The target is an ABM domain-containing protein, or possibly one domain of it.

Target sequence: MPSASRPAPPYYAAIFTSRRRKQVRGKSDGYDLMSAEMANLVSSQSGFLGSESARRPDGVGITVAFFKDEASILAWRNNPDHSVAQRLGREKFYDEYELTIAKVERSYGWKWEGVEAKAKI

The binding site is mostly helical, with adjoining loops, and mixes nonpolar side chains with charged ones. We begin with a 74-residue minibinder.

Starting sequence: SRRGRRLYPVSSIFFERPDGGFPPFPGRMELTREQAERLYRLIERFLREFGDELSDEERAALEEALEEIERRLS

This is the structural model for those sequences.
């Protein structure tokens, strides 16, 4: 879910679209472990502003990660702690992917009031 | 809401590399000691939990990476 605490624009969105490689039935390729580790790693990366992810049952997934500036995106891409996940992404986890970088000029949101009331009970 | 979002597994915060050849393995990167220790634990855990699901080539590559990191830490 988008964070209400992100600073006002401008900032950057890194949009990562991928297709997961099919796994052997009943066997895990370790993607969930690696994803959890990288999510933990990036949470402490300077300039990271949060992310949202979804993946369809057919393996197509989209992650939108927000960063303060392009330098922060480059720092994440070039972070050596990220390197094994990057290699395994090409070798094992994905059939294809694309990264698109966009500058966010405006951001708007809405919440249904019932959600807030339930959360505070 | 009653129709709140389904819980989805956490997806990767993009595992992309610049184009071109095969990405450098950790042994060719400048690593701090702390980075090397973190990578070692990650690779070792991955081999332990998923080693039987790896091809021979994938396993060998990860084992080579561990050996390189061990040299850096010694």
């Amino acid at each position: 879910m988008p964070s209400a605490s992100r600073p006002a624009p401008p900032y950057y969105a890194a949009i990562f679209t991928s297709r997961r490689r099919k796994q052997v039935r009943g066997k895990s390729d370790g993607y969930d472990l690696m994803s959890a580790e990288m999510a933990n790693l990036v949470s402490s990366q300077s300039g990271f502003l949060g992310s949202e992810s979804a993946r369809r049952p057919d393996g197509v997934g989209i992650t939108v990660a927000f960063f303060k500036d392009e330098a922060s995106i480059l720092a994440w891409r070039n972070n050596p702690d990220h390197s094994v996940a990057q290699r395994l992404g090409r070798e094992k986890f994905y059939d294809e992917y694309e990264l698109t970088i966009a500058k966010v000029e405006r951001s708007y949101g809405w919440k249904w009031e019932g959600v807030e009331a339930k959360a505070k009970i | 809401s009653r129709r709140g979002r389904r819980l989805y597994p956490v997806s990767s915060i993009f595992f992309e590399r610049p184009d071109g050849g095969f990405p450098p393995f950790p042994g060719r990167m400048e690593l701090t000691r702390e980075q090397a220790e973190r990578l070692y634990r990650l690779i070792e855990r991955f081999l332990r939990e998923f080693g039987d699901e790896l091809s021979d080539e994938e396993r060998a590559a990860l084992e080579e990476a561990l050996e390189e990191i061990e040299r850096r830490l010694s």

Every structure and effect described here comes from computational prediction, not from measurement. Each design is made from, and compared with, the best one so far, called the incumbent.

## Design 1: L42A

The binder bearing L42A is predicted to underperform the incumbent. Leu42, in the binder's first helix, rests against target Met34 and Glu37. With alanine, the complex cannot be modelled confidently, suggesting that leucine's nonpolar bulk helps seat this helix.

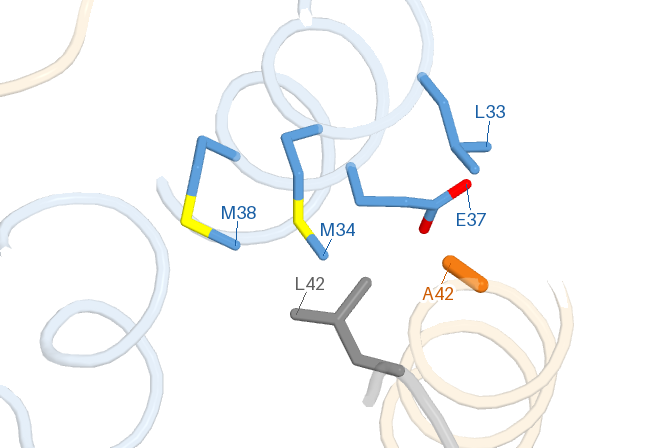
L42A near target Leu33, Met34, Glu37 and Met38, with the old side chain gray, the new one orange and target residues blue. Throughout, dashed lines are the polar contacts of just the one model drawn; the text follows the consensus of the predictions, so the two can differ.

## Design 2: E16A

Introduced into the incumbent, E16A produces no net change in predicted binding. The binder's loop residue Glu16 touches target Arg77 and Tyr97, while alanine keeps only Tyr97. Elsewhere, binder Phe50 gains target Asp29, and binder Glu58 loses its salt bridge to target Lys92. The long acidic side chain at position 16 appears dispensable.

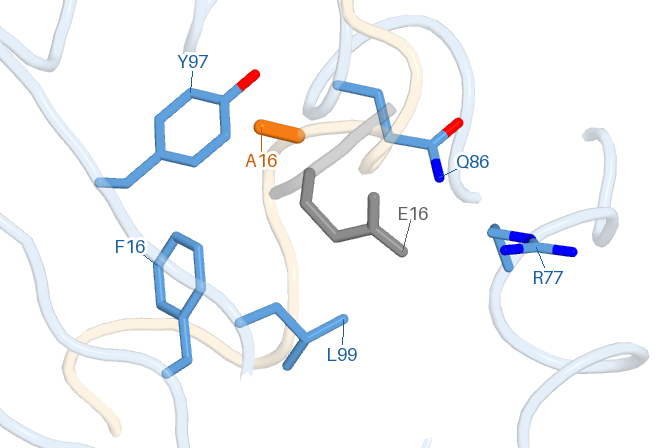
E16A with target Arg77, Gln86 and Tyr97.

## Design 3: E16D

For E16D, predicted binding is steady. The shorter acid trades glutamate's packing for a salt bridge with target Arg90 and a hydrogen bond to Tyr97. Meanwhile, binder Glu58 again loses its bridge and now lies near the like-charged target Glu91. New polar contacts need not bring a net benefit.

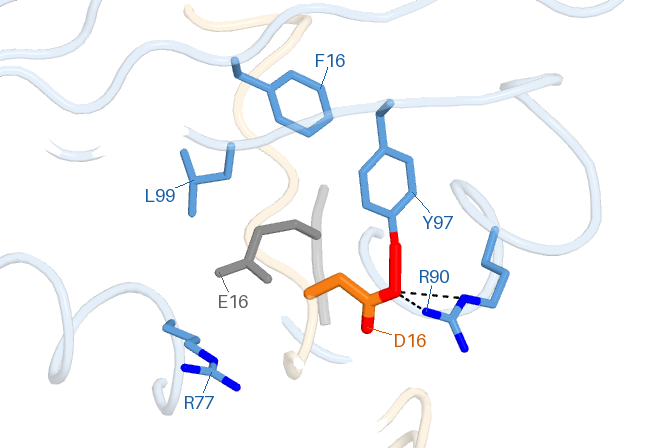
E16D with target Arg77, Arg90 and Tyr97.

## Design 4: E30I

The binder bearing E30I is predicted to fare worse than the incumbent. Glu30, on the binder's second strand, only grazes target Pro80, and the isoleucine variant has no reliable placement. So faint a contact does not explain the loss.

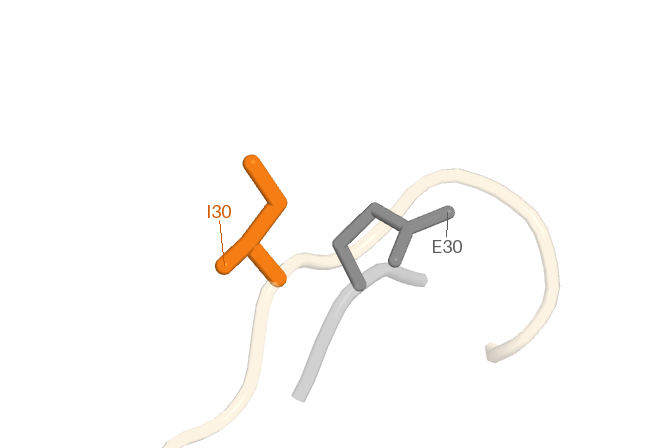
E30I, with no target residue close enough to be drawn.

## Design 5: R45H

R45H produces a loss in predicted binding. Arg45, in the binder's first helix, lies against target Leu33 and forms a salt bridge with Glu37. The histidine variant's position is uncertain; being shorter and mostly uncharged, histidine probably cannot do both jobs.

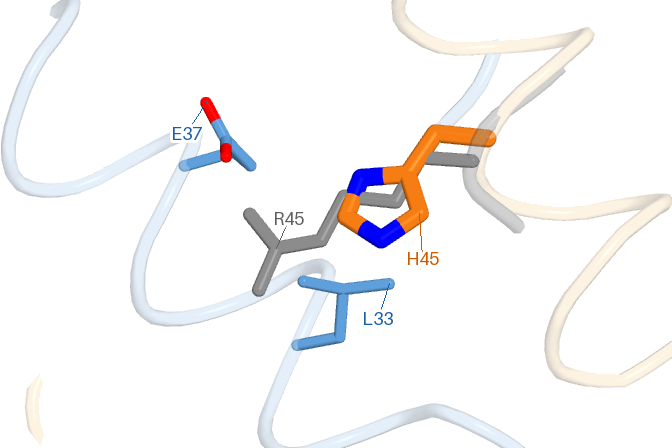
R45H with target Leu33 and Glu37.

## Design 6: S11Y

For S11Y, predicted binding is lower. The binder's loop residue Ser11 only brushes target Tyr31, Ser35 and Ser53, and tyrosine leaves no trustworthy model of the complex. The ring may be hard to accommodate, though the contacts do not establish this.

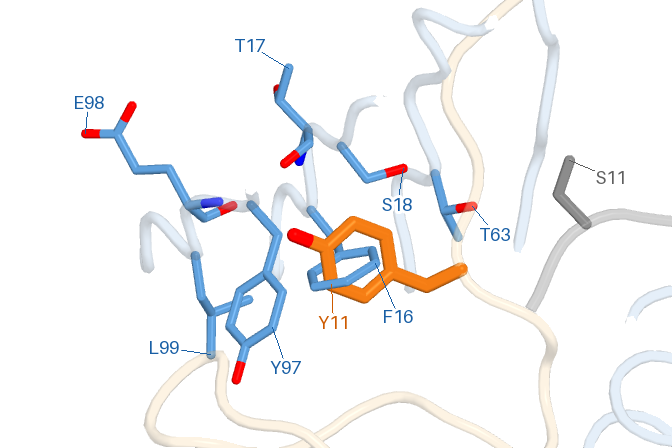
S11Y laid onto the earlier design's pose, near target Phe16, Thr63 and Tyr97.

## Design 7: E58L

The binder bearing E58L is predicted to outperform the incumbent by a wide margin. Glu58, in the binder's second helix, pairs with target Lys92; leucine instead packs against target Leu88 and Glu91. Elsewhere, binder Phe50 gains target Asp29 and binder Gln35 loses target Asp81.

Recall that both mutations at position 16 lose the Lys92 bridge without a net cost. Nonpolar packing is plausibly worth more here, and leucine also removes a negative charge near Glu91. E58L is carried forward.

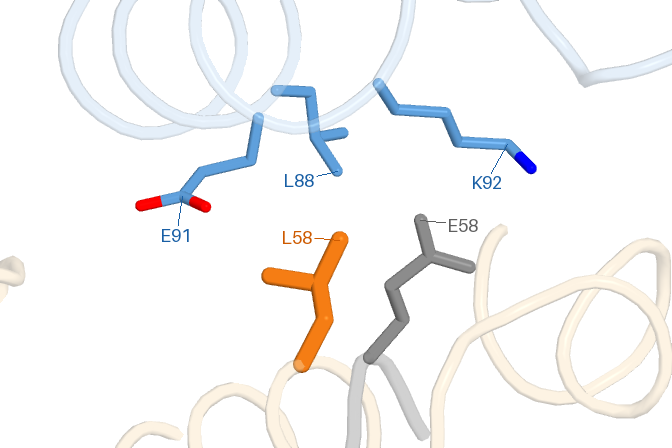
E58L with target Leu88, Glu91 and Lys92.

## Design 8: L62F and R72A

Introduced together, L62F and R72A produce a gain in predicted binding. In the binder's second helix, Leu62 scarcely reaches target Val84, whereas phenylalanine covers both Val84 and Leu88. Position 72 makes no lasting contact as either residue.

The binder also shifts: its Arg38 and Leu42 gain packing on target Asp81, and its Ile13 gains a backbone hydrogen bond to target Arg87, while some other loop contacts disappear. Fuller nonpolar coverage is a reasonable explanation, but neither mutation is tested alone. Both are carried forward.

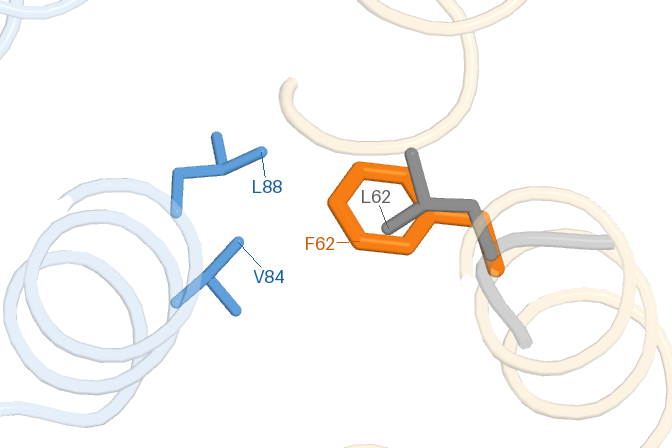
L62F with target Val84 and Leu88.

## Design 9: R38W

For R38W, predicted binding is much lower. Arg38, in the binder's first helix, packs against target Asp81 and forms a salt bridge with it. Tryptophan yields no dependable pose, perhaps because a bulky neutral ring suits this acidic spot poorly.

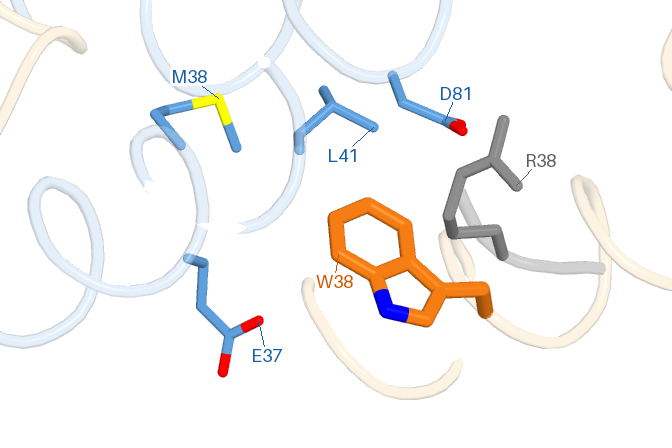
R38W with target Glu37, Met38, Leu41 and Asp81.

## Design 10: L31Q and L42H

The binder bearing L31Q and L42H is predicted to fall far behind the incumbent. Binder Leu31, on the second strand, contacts target Pro80, and binder Leu42 contacts target Met34, Glu37 and Asp81. The variant cannot be placed confidently. Both mutations make a packing residue polar, so either could be responsible.

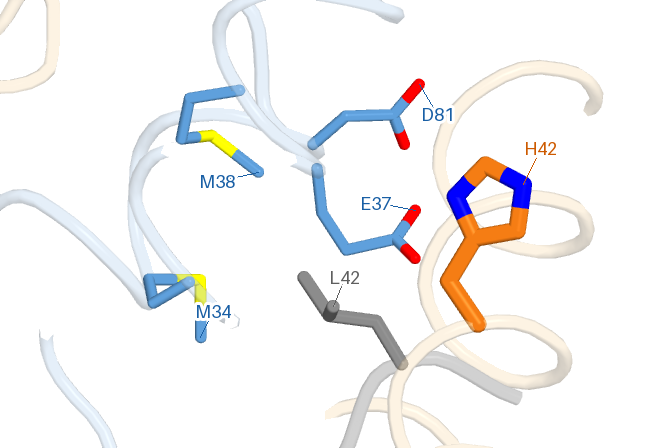
L42H with target Met34, Glu37, Met38 and Asp81.

## Design 11: F22Q and R45V

Together, F22Q and R45V produce a large loss in predicted binding. The binder's loop residue Phe22 lightly touches target Leu74 and Arg77, while its Arg45 engages target Leu33 and Glu37. No convincing complex emerges. Losing arginine's reach and charge would fit the R45H result, but F22Q may also contribute.

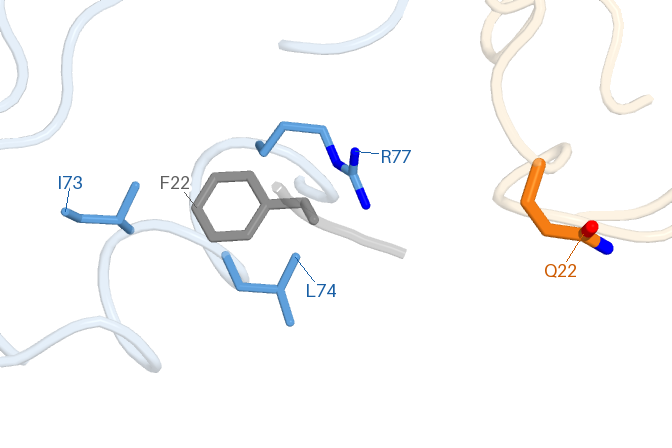
F22Q laid onto the earlier design's pose, near target Ile73, Leu74 and Arg77.

## Design 12: F22Y and R38I

For F22Y with R38I, predicted binding is far lower. Tyrosine adds a hydroxyl to a ring that skims target Leu74 and Arg77, and isoleucine removes the charge paired with target Asp81. The resulting pose is uncertain. As with R38W, the missing charge may matter, although the two mutations cannot be separated.

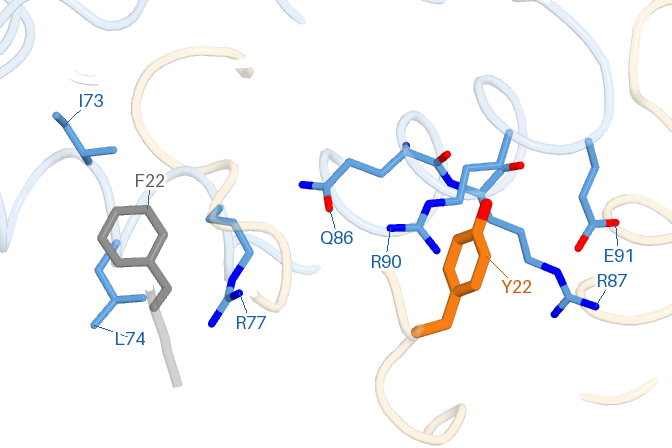
F22Y laid onto the earlier design's pose, near target Ile73, Leu74 and Arg77.

## Design 13: F62Y

The binder bearing F62Y is predicted to underperform the incumbent severely. Binder Phe62 sits on target Val84 and Leu88, and one added hydroxyl leaves the complex without a reliable model. That group may crowd the nonpolar patch or be buried without a hydrogen-bond partner.

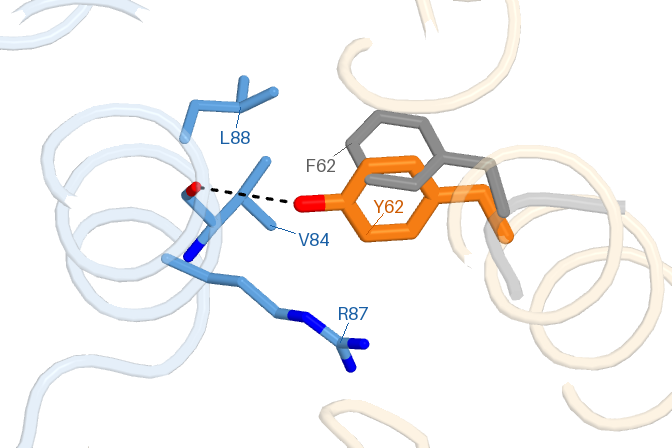
F62Y with target Val84, Arg87 and Leu88.

## Design 14: L39K

L39K produces a large loss in predicted binding. Leu39, in the binder's first helix, packs against target Pro80 and Asp81. Lysine could in principle pair with the aspartate, yet the variant finds no convincing placement. Compact nonpolar packing seems more useful here than another charge.

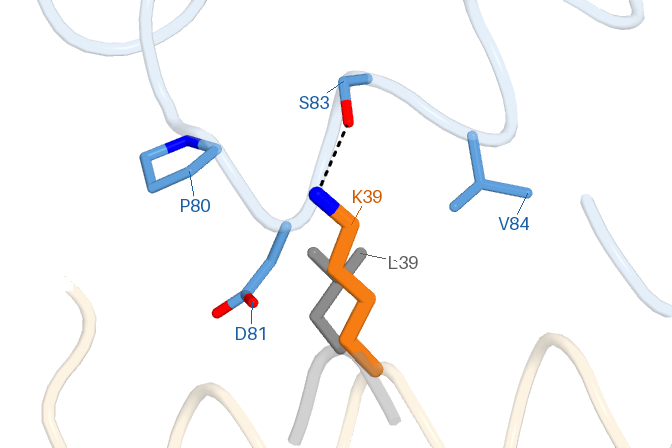
L39K with target Pro80, Asp81, Ser83 and Val84.

## Design 15: F46I

For F46I, predicted binding is sharply lower. Phe46, in the binder's first helix, spans target Gly30, Met34, Leu88 and Phe93; isoleucine keeps only Met34 and Leu88. The binder shifts, its Leu42 losing target Glu37 and its Phe50 losing target Ser28 and Leu33, although its Glu53 gains packing on target Lys27. Being nonpolar is apparently insufficient without the ring's breadth.

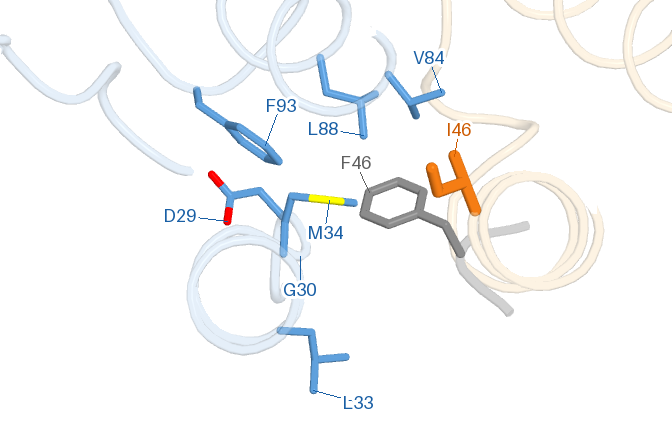
F46I with target Gly30, Met34, Leu88 and Phe93.

## Design 16: R3E

The binder bearing R3E is predicted to outperform the incumbent. Neither residue at this binder loop position holds a steady contact with the target, so direct contacts do not explain the gain. Reversing the charge might alter the loop or the longer-range electrostatics. R3E is carried forward.

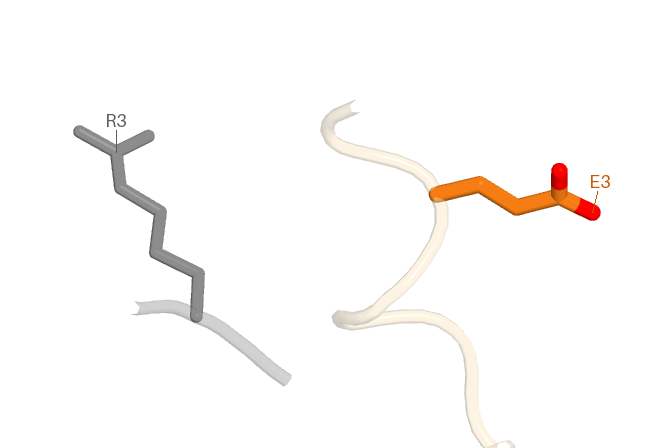
R3E, with the old binder laid onto the new pose and no target residue close enough to be drawn.

## Design 17: F22Y and M29A

Introduced together, F22Y and M29A produce a large loss in predicted binding. In the current incumbent, binder Phe22 packs against target Ile73, Leu74 and Ile101, and binder Met29, on the second strand, against target Asn78 and Pro80. Neither replacement keeps a steady contact. Binder Asp19 and Pro23 also lose contacts with target Arg77, and binder Phe15 loses target Arg90. An added hydroxyl or a shortened side chain could each unsettle this region.

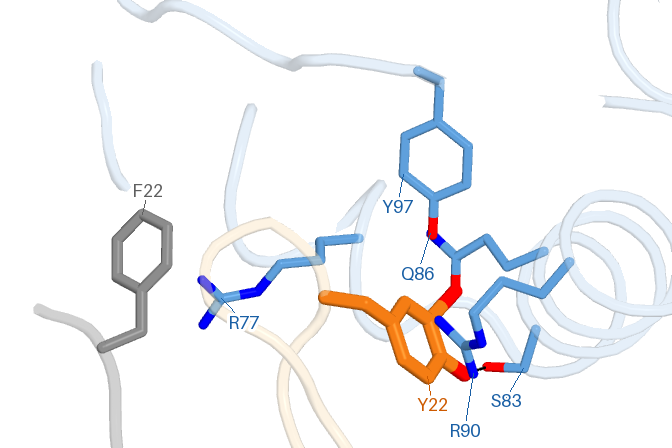
F22Y, with the old binder laid onto the new pose, near target Arg77, Gln86 and Arg90.

## What the target favors

The best binder is design 16, carrying R3E, E58L, L62F and R72A. Its interface is modelled confidently, and its predicted binding far exceeds that of the start.

Final sequence: SREGRRLYPVSSIFFERPDGGFPPFPGRMELTREQAERLYRLIERFLREFGDELSDELRAAFEEALEEIERALS

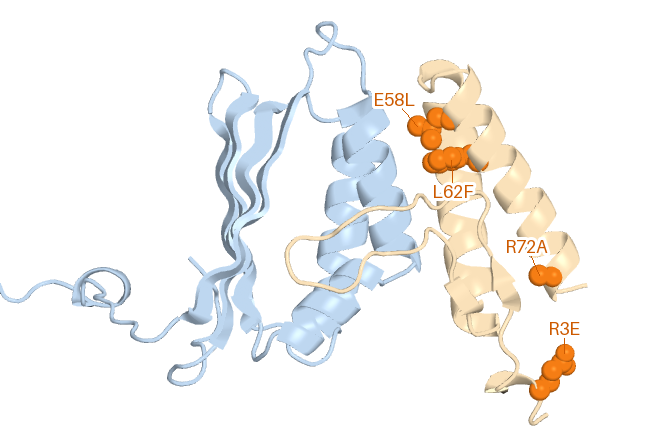
The final complex, with the target pale blue, the binder pale orange and side chains that differ from the start as orange spheres.

The predictions favor a nonpolar core on the binder's helices: a broad aromatic ring at 46 spanning target Met34, Leu88 and Phe93, phenylalanine at 62 over Val84 and Leu88, and leucine at 39, 42 and 58. Leucine at 58, which ends up against target Arg87 and Glu91, is the clearest single improvement.

Around this core, they favor arginine at binder positions 38 and 45, facing target Asp81 and Glu37, and glutamate at 3 for reasons that remain unclear. Binder Phe22, Met29 and Leu31 are worth keeping, though they are only mutated in pairs with another position. Position 16 tolerates alanine or aspartate in the starting design.

The predictions argue against shrinking binder residues 42 or 46, putting a charge at 39 or a hydroxyl on the ring at 62, and replacing the two flanking arginines. They also disfavor tyrosine at 11 and isoleucine at 30, so a position with little contact is not necessarily free to change.